# An antibody Fv against a clostridial GST N-terminal domain

The starting design is an antibody Fv set against a GST N-terminal domain-containing protein from a Clostridia bacterium. All structures and rankings here come from computation, and no affinity has been measured.

Target: MLKLYGTTACPSCRRVLEFARKHNIEVEEKDISTDEQSVKEVLEIGGKRQVPLLVDESANISMYESEEIIDYLKQKYVKEDSLLD

Starting design: VH: QVQLQESGPGLVKPSETLSLTCTVSGGDLFDNGNYLGWIRQPPGKGLEWIGSIDDDESTYYNPSLKSRVTISVDTSKNQFSLKMNSMTAADTAVYYCARLNAILFIRSPNNRAYWFAYWGQGTLVTVSS VL: QSALTQPPSVSGAPGQRVAISCTGSSAYIGEGNGVHWYQQLPRTAPKLLIYGNSIRRSGVPDRFSGSQSGTSASLVITGLQPEDEADYFCQSTDSSTRRSVFGTGTKVTVL

A model of the two together, with the target as the first chain:
Amino acid sequence: MLKLYGTTACPSCRRVLEFARKHNIEVEEKDISTDEQSVKEVLEIGGKRQVPLLVDESANISMYESEEIIDYLKQKYVKEDSLLD
Amino acid sequence: QVQLQESGPGLVKPSETLSLTCTVSGGDLFDNGNYLGWIRQPPGKGLEWIGSIDDDESTYYNPSLKSRVTISVDTSKNQFSLKMNSMTAADTAVYYCARLNAILFIRSPNNRAYWFAYWGQGTLVTVSS
Amino acid sequence: QSALTQPPSVSGAPGQRVAISCTGSSAYIGEGNGVHWYQQLPRTAPKLLIYGNSIRRSGVPDRFSGSQSGTSASLVITGLQPEDEADYFCQSTDSSTRRSVFGTGTKVTVL
Repeated sequence: MLKLYGTTACPSCRRVLEFARKHNIEVEEKDISTDEQSVKEVLEIGGKRQVPLLVDESANISMYESEEIIDYLKQKYVKEDSLLD
Repeated sequence: QVQLQESGPGLVKPSETLSLTCTVSGGDLFDNGNYLGWIRQPPGKGLEWIGSIDDDESTYYNPSLKSRVTISVDTSKNQFSLKMNSMTAADTAVYYCARLNAILFIRSPNNRAYWFAYWGQGTLVTVSS
Repeated sequence: QSALTQPPSVSGAPGQRVAISCTGSSAYIGEGNGVHWYQQLPRTAPKLLIYGNSIRRSGVPDRFSGSQSGTSASLVITGLQPEDEADYFCQSTDSSTRRSVFGTGTKVTVL
């Protein structure tokens, strides 16, 4: 199960979501601008009130950095055929 | 795309202080919860972590170097710096700046993985006696 | 002295498999610790290959793989190519002190 913590005003968050949608990667969006529980979760998981934060519960990891998040999603969740397009 | 570039003198006299600067381009100095760090490599030898610094300016130093190392940031110039006092010939090395990313393990929240995602090209510093 | 130990060298013919071990204490290699691997070609900066034990960076060939068991981690190169001749370093961070340590380094020679 993938979660992405972000805001609607975050260009880096949008880049991650657009990549995920393009490749049919299901991601639960958690908006820290409108949800106080999501703010608490970001602070507990990442230690900083920063976004985007990806959480991959199936792999037991979380990470910041949109370029690194996209690299991770590409390597782990994208079929090789779609990378050739 | 984030890029790092070291700058500073290539020659330092024994007992003097080395001062290096790393300029970050293609992104902010502290973006998305990362750390910044310095690593060195003596010619023909392995890599030695010098220290790292977070956006709240918390610093972490290699214990063997801590007494003579200071890492600092200048966010207005998108730069961070290394100062190392009392240089000797043993400090001759290529010095790299780097940007760290971190993973936190959900089921082991006290454990974190830090890796050096982006590196500068390195700058040779020679300490001549 | 580094807290992470690697063999000084390994070698193989083109097409063969080589493995590089990285061993250390549970402070650096163990449950919840990530081991990362770097390739360094002559006179260049290290390049990240694998992070978090087994996560390959985009653009790294799938003949590179990583794993961790106990207090040991391993980088495996299958289908060895001449361009894989380089120095390889493991790296980890002690979570309690935030101290980062690089392994002693391994030279891979392609015969």

HC and LC mark the binder's heavy and light chains, each numbered sequentially; residues without a chain label belong to the target.

CDR-H3 lies along a target strand, with HC Leu104 and HC Ile106 hydrogen bonding to the backbone of Ser62 and Asn60. Nearby, HC Asp55 forms a salt bridge with Lys48, and HC Arg99 with Glu65. CDR-L2 meets an acidic helix, where LC Arg57 pairs with Glu68, LC Ser58 bonds to Asp71, and LC Ile55 rests on Tyr72.

Each trial modifies the incumbent, the best design so far, and is compared with it.

## CDR-H3 along the strand

Trial 1 is HC L104G + HC I106L. HC Leu104 leans on Gly46 while bonding to Ser62, and HC Ile106 covers Val55, Glu57, Asn60 and Ile61. The modelled interaction gets far stronger, and this design becomes the incumbent. HC Gly104 gives up Gly46 but keeps the backbone pairing, while HC Leu106 retains isoleucine's partners. Glycine may let the loop settle more easily against the strand, though the two replacements cannot be credited separately.

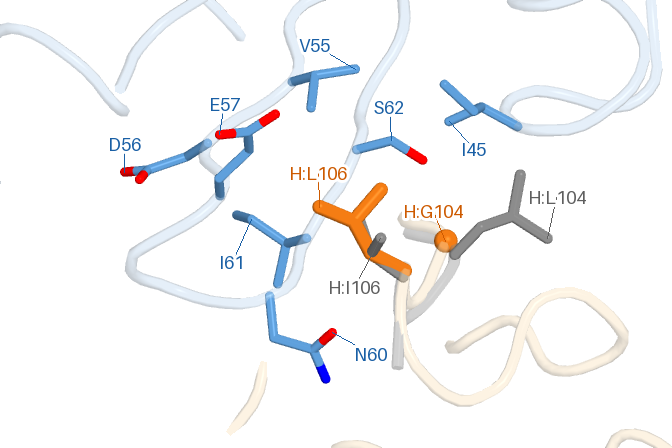
HC L104G and HC I106L near Val55, Asn60, Ile61 and Ser62, with old side chains gray, new ones orange and target residues blue. Each close-up shows one of several predicted models, with close polar atoms joined by dashes; a bond that most other predictions lack is treated as absent in the text.

Trial 2, HC A102P + HC I103V, alters an alanine that grazes Met63 and Tyr64 and an isoleucine resting on Met63. It ranks worse. The shorter valine contacts Ile61 instead, and HC Asn101 loses its hydrogen bond to Glu68. Weaker coverage of Met63 or proline's backbone restriction could be responsible.

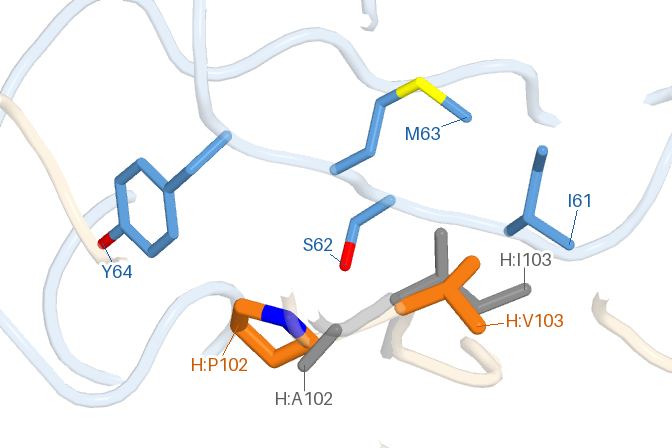
HC A102P and HC I103V beside Ile61, Ser62, Met63 and Tyr64.

## Around the strand: CDR-H1, CDR-H3 and CDR-L2

Trial 3 combines HC D31Y + LC R56I. The aspartate only brushes Glu65, and the arginine lies against Gln75. The ranking is essentially unchanged, so the incumbent stays. Tyrosine reaches Ser12 with a hydrogen bond, to no net benefit. Isoleucine still contacts Gln75, suggesting that this contact needs no positive charge.

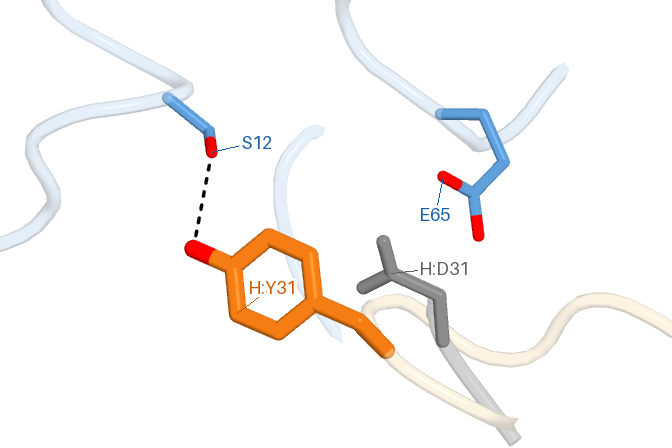
HC D31Y with Ser12 and Glu65.

Trial 4 is HC N101K + HC L106Y + HC R107L. HC Asn101 bonds to Glu68, HC Leu106 covers the patch around Val55 and Ile61, and HC Arg107 contacts Asn60. The design ranks about level and is not kept. Lysine forms a salt bridge with Glu68, tyrosine bonds to Glu57, and HC Leu107 preserves the Asn60 contacts. However, position 106 loses Ile61 and its backbone-to-backbone pairing, and the HC Arg99 bridge to Glu65 disappears. These changes may cancel.

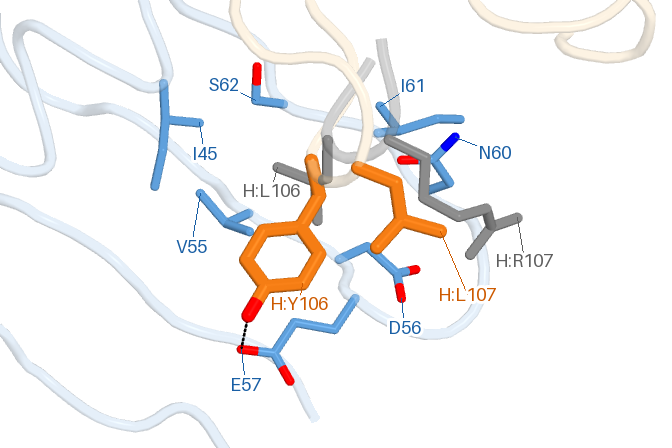
HC L106Y and HC R107L near Val55, Glu57, Asn60 and Ile61.

Trial 5, HC D31Y + HC G33Y + HC L106Y, puts tyrosines in place of the aspartate near Glu65, a glycine skimming Gln50 and Tyr64, and the leucine on the strand. The result is a predicted loss. HC Tyr31 finds no stable partner, HC Tyr33 only grazes Lys48, and HC Tyr106 again misses Ile61 and the backbone pairing. The added bulk seems to bring little in return.

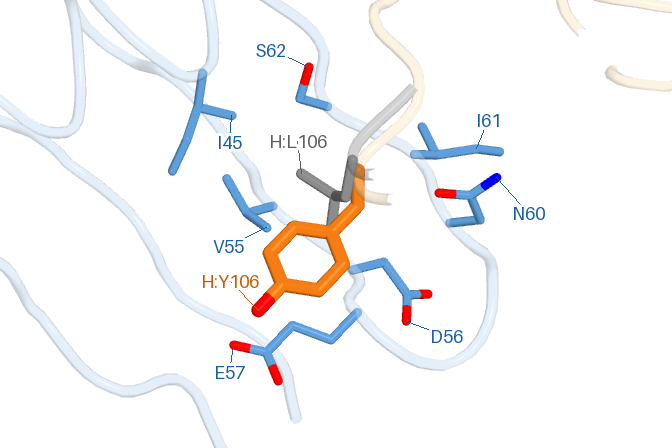
HC L106Y beside Val55, Glu57, Asn60 and Ile61.

Trial 6 makes HC G104R + HC R107L + HC Y114L. The glycine pairs with Ser62, the arginine touches Asn60, and the tyrosine has no lasting target contact. The set is predicted to impair binding severely. HC Arg104 keeps the Ser62 bond, reaches Tyr64 and bonds to the Gly46 backbone, while HC Arg112 loses its own bond there. Neither leucine adds a contact. A long side chain at 104 may compete with HC Arg112, consistent with the earlier advantage of the glycine design.

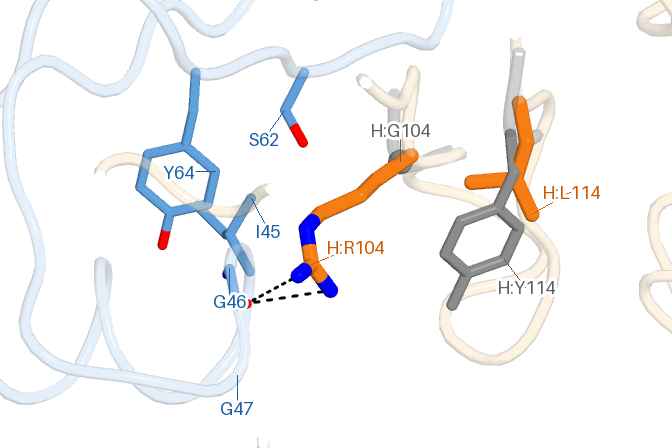
HC G104R and HC Y114L with Gly46, Ser62 and Tyr64.

Trial 7 is HC N32P + HC Y35G + HC I103V. The asparagine lightly touches the loops around Pro52 and Glu65, the tyrosine lies on Lys48, and the isoleucine on Met63. The design ranks far worse. No reliable bound arrangement emerges, so its contacts cannot be read. Trimming two packing side chains while constraining CDR-H1 with proline may remove too much support.

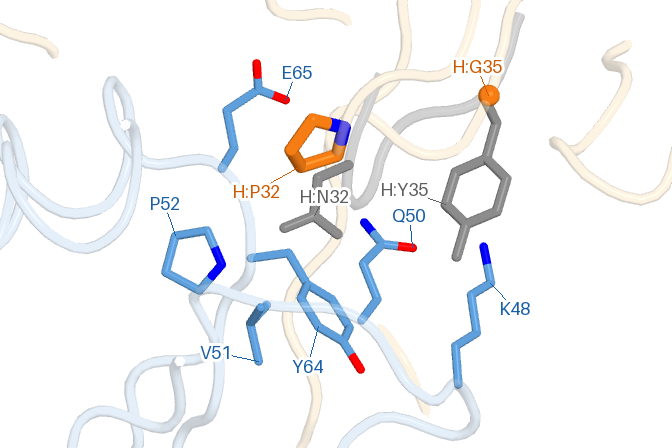
HC N32P and HC Y35G with Lys48, Gln50, Pro52 and Glu65.

In trial 8, HC N34S + HC F105L, the old asparagine has no persistent partner and the phenylalanine only skims Asn60, Ile61 and Ser62. The modelled interaction gets much weaker. Serine likewise has no partner, and leucine still brushes Asn60 and Ile61. The contacts do not explain so large a drop; either original residue might help shape its loop.

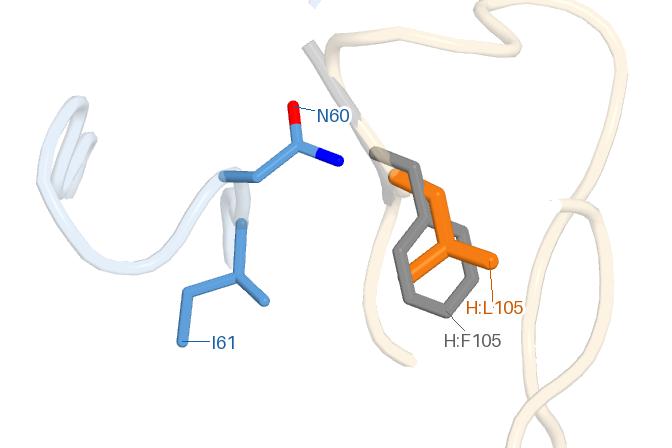
HC F105L next to Asn60 and Ile61.

Trial 9, HC N32D + HC G104P + HC R107E, replaces the asparagine near Glu65, the glycine paired with Ser62 and the arginine on Asn60. A large predicted loss follows, with no dependable placement on the target. Proline lacks the amide hydrogen used in strand pairing, and the new carboxylates could be repelled by Glu65 and Glu57. Any of these might contribute.

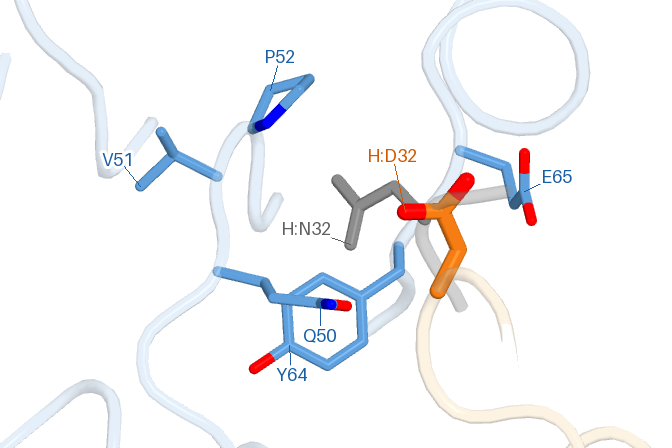
HC N32D with Gln50, Pro52, Tyr64 and Glu65.

## The acidic helix and neighboring surfaces

Trial 10 pairs HC L106H + LC R57Y, changing the leucine over Val55 and Ile61 and the arginine bridged to Glu68. This is predicted to destabilize the complex. Histidine keeps the Asn60 backbone bonds but loses Ile61, and tyrosine makes no steady contact. The HC Arg99 bridge and the LC Ser58 backbone bond also go. Losing both nonpolar packing and charge pairing is a plausible cause.

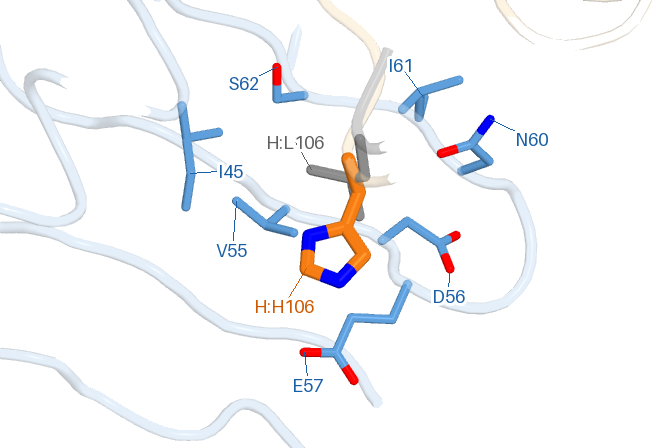
HC L106H near Val55, Glu57, Asn60 and Ile61.

Trial 11 is HC N34K + HC Y35S + HC A102P. The asparagine has no stable contact, the tyrosine rests on Lys48, and the alanine grazes Met63 and Tyr64. It ranks worse. Lysine bridges to Glu65, but HC Arg99 stops doing so. Serine and proline make no lasting contact, and HC Ile103 shifts from Met63 to Ile61. The new bridge apparently just substitutes for the old one while packing suffers.

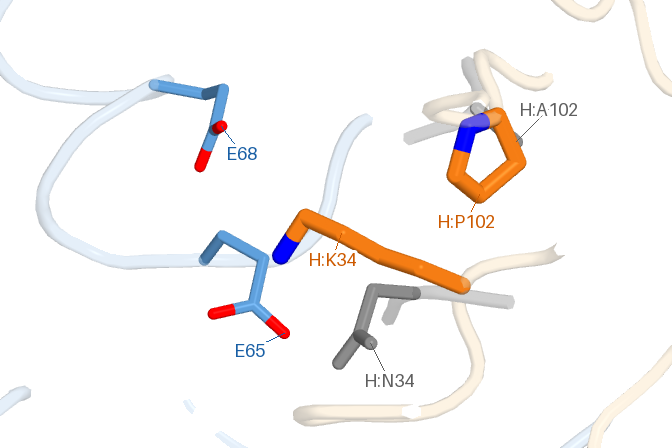
HC N34K and HC A102P with Glu65 and Glu68.

Trial 12, HC G33N + HC R112Q, changes the glycine near Gln50 and Tyr64 and an arginine that bonds to the backbone of Ile45 and Gly46. The modelled interaction gets weaker. Asparagine settles against Lys48 and Tyr64, but glutamine only brushes Gly46. Arginine's reach and charge probably suit the carbonyls at this helix end better, although a side chain at 33 could also be costly.

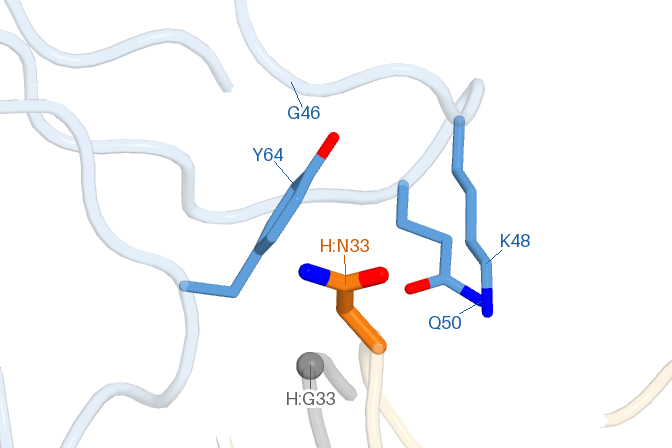
HC G33N near Gly46, Lys48, Gln50 and Tyr64.

Trial 13 combines HC D31S + LC S54N + LC R56M. The aspartate grazes Glu65, the serine has no steady partner, and the arginine lies on Gln75. The set is predicted to improve binding and becomes the incumbent. The replaced positions keep much the same contacts, but LC Arg57 adds a salt bridge to Asp71, and HC Gly33 and HC Asp55 bond to Gln50. The benefit may be indirect, through better seating of these neighbors or removal of a negative charge near Glu65.

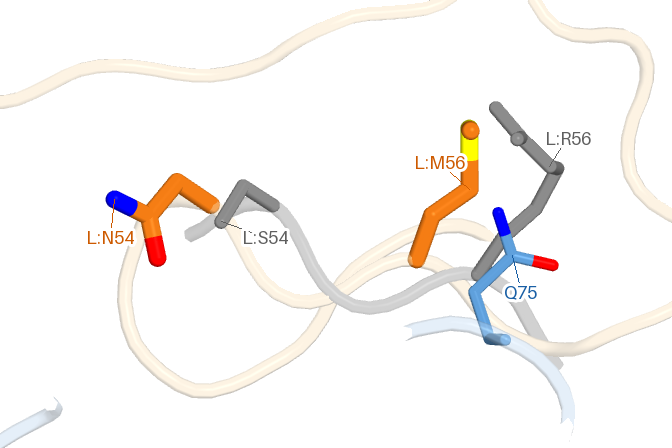
LC R56M and LC S54N with Gln75.

Trial 14 is HC R107L + LC M56R, replacing the arginine on Asn60 and exchanging the methionine on Gln75 for the original arginine. It is predicted to impair binding. Leucine maintains the Asn60 contacts, but LC Arg56 only brushes Asp71 and Gln75, and LC Arg57 loses its Asp71 bridge. A looser fit on the helix is a possible reason, though either replacement could cause it.

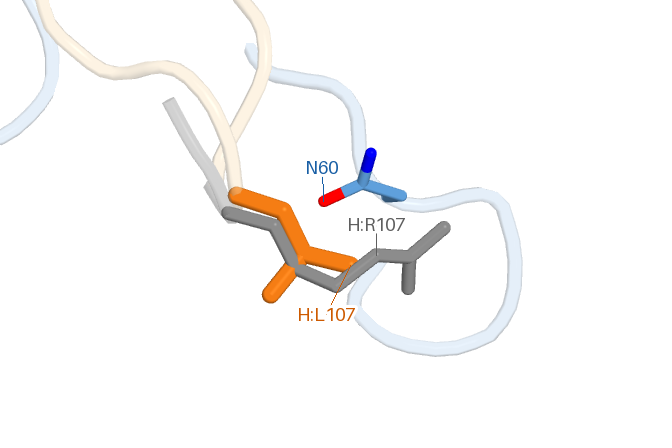
HC R107L beside Asn60.

Trial 15, HC I103M + HC R107L, changes the residues resting on Met63 and Asn60. It ranks worse. Methionine spans Ile61 and Met63, and leucine keeps Asn60, but Asp71 loses its bridge to LC Arg57 and a hydrogen bond to LC Ser58. Broader packing on the strand may come at the helix's expense.

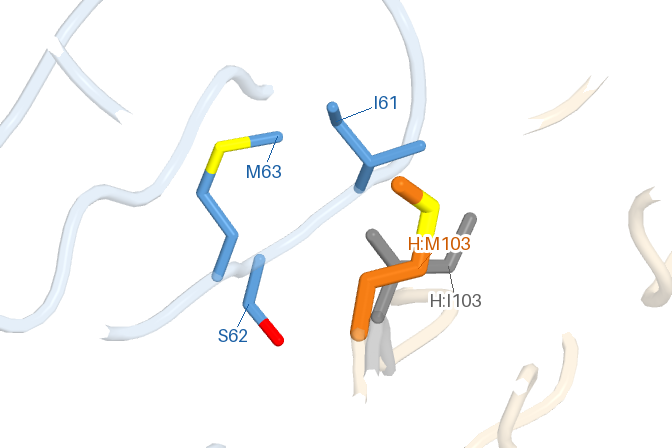
HC I103M against Ile61, Ser62 and Met63.

## What the target wants

The best design is that of trial 13, carrying HC D31S + HC L104G + HC I106L + LC S54N + LC R56M. It ranks far better than the start, and its predicted interface is moderately confident.

Final design: VH: QVQLQESGPGLVKPSETLSLTCTVSGGDLFSNGNYLGWIRQPPGKGLEWIGSIDDDESTYYNPSLKSRVTISVDTSKNQFSLKMNSMTAADTAVYYCARLNAIGFLRSPNNRAYWFAYWGQGTLVTVSS VL: QSALTQPPSVSGAPGQRVAISCTGSSAYIGEGNGVHWYQQLPRTAPKLLIYGNNIMRSGVPDRFSGSQSGTSASLVITGLQPEDEADYFCQSTDSSTRRSVFGTGTKVTVL

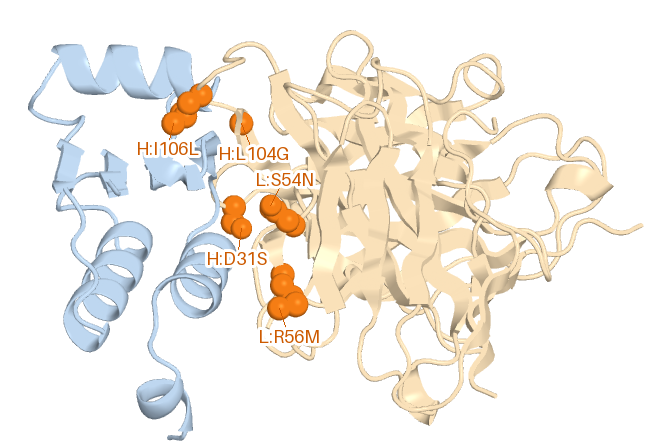
The final complex, with the target pale blue, the binder pale orange and side chains that differ from the start as orange spheres.

The predictions favor a CDR-H3 that pairs its backbone with Asn60 and Ser62, with glycine at HC 104, leucine at HC 106 covering Val55 and Ile61, and isoleucine at HC 103 on Met63. Around this core they favor complementary charges: HC Arg99 for Glu65, LC Arg57 for Glu68 and Asp71, and HC Asp55 for Lys48. HC Arg112 bonds to the backbone at Ile45 and Gly46, HC Tyr35 covers Lys48, and LC Ser58 bonds to Asp71, while nonpolar LC Ile55 and LC Met56 rest on Tyr72 and Gln75.

The predictions argue against proline at HC 32, 102 or 104, bulk at HC 33 or 104, aromatic rings at HC 106, and new acidic groups near the target's glutamates. Replacing HC Arg107 never brings a predicted gain, and HC Asn34 and HC Phe105 seem worth keeping despite modest contacts. Because every trial combines replacements, these preferences remain inferences. New contacts appear to offer little when they displace existing ones.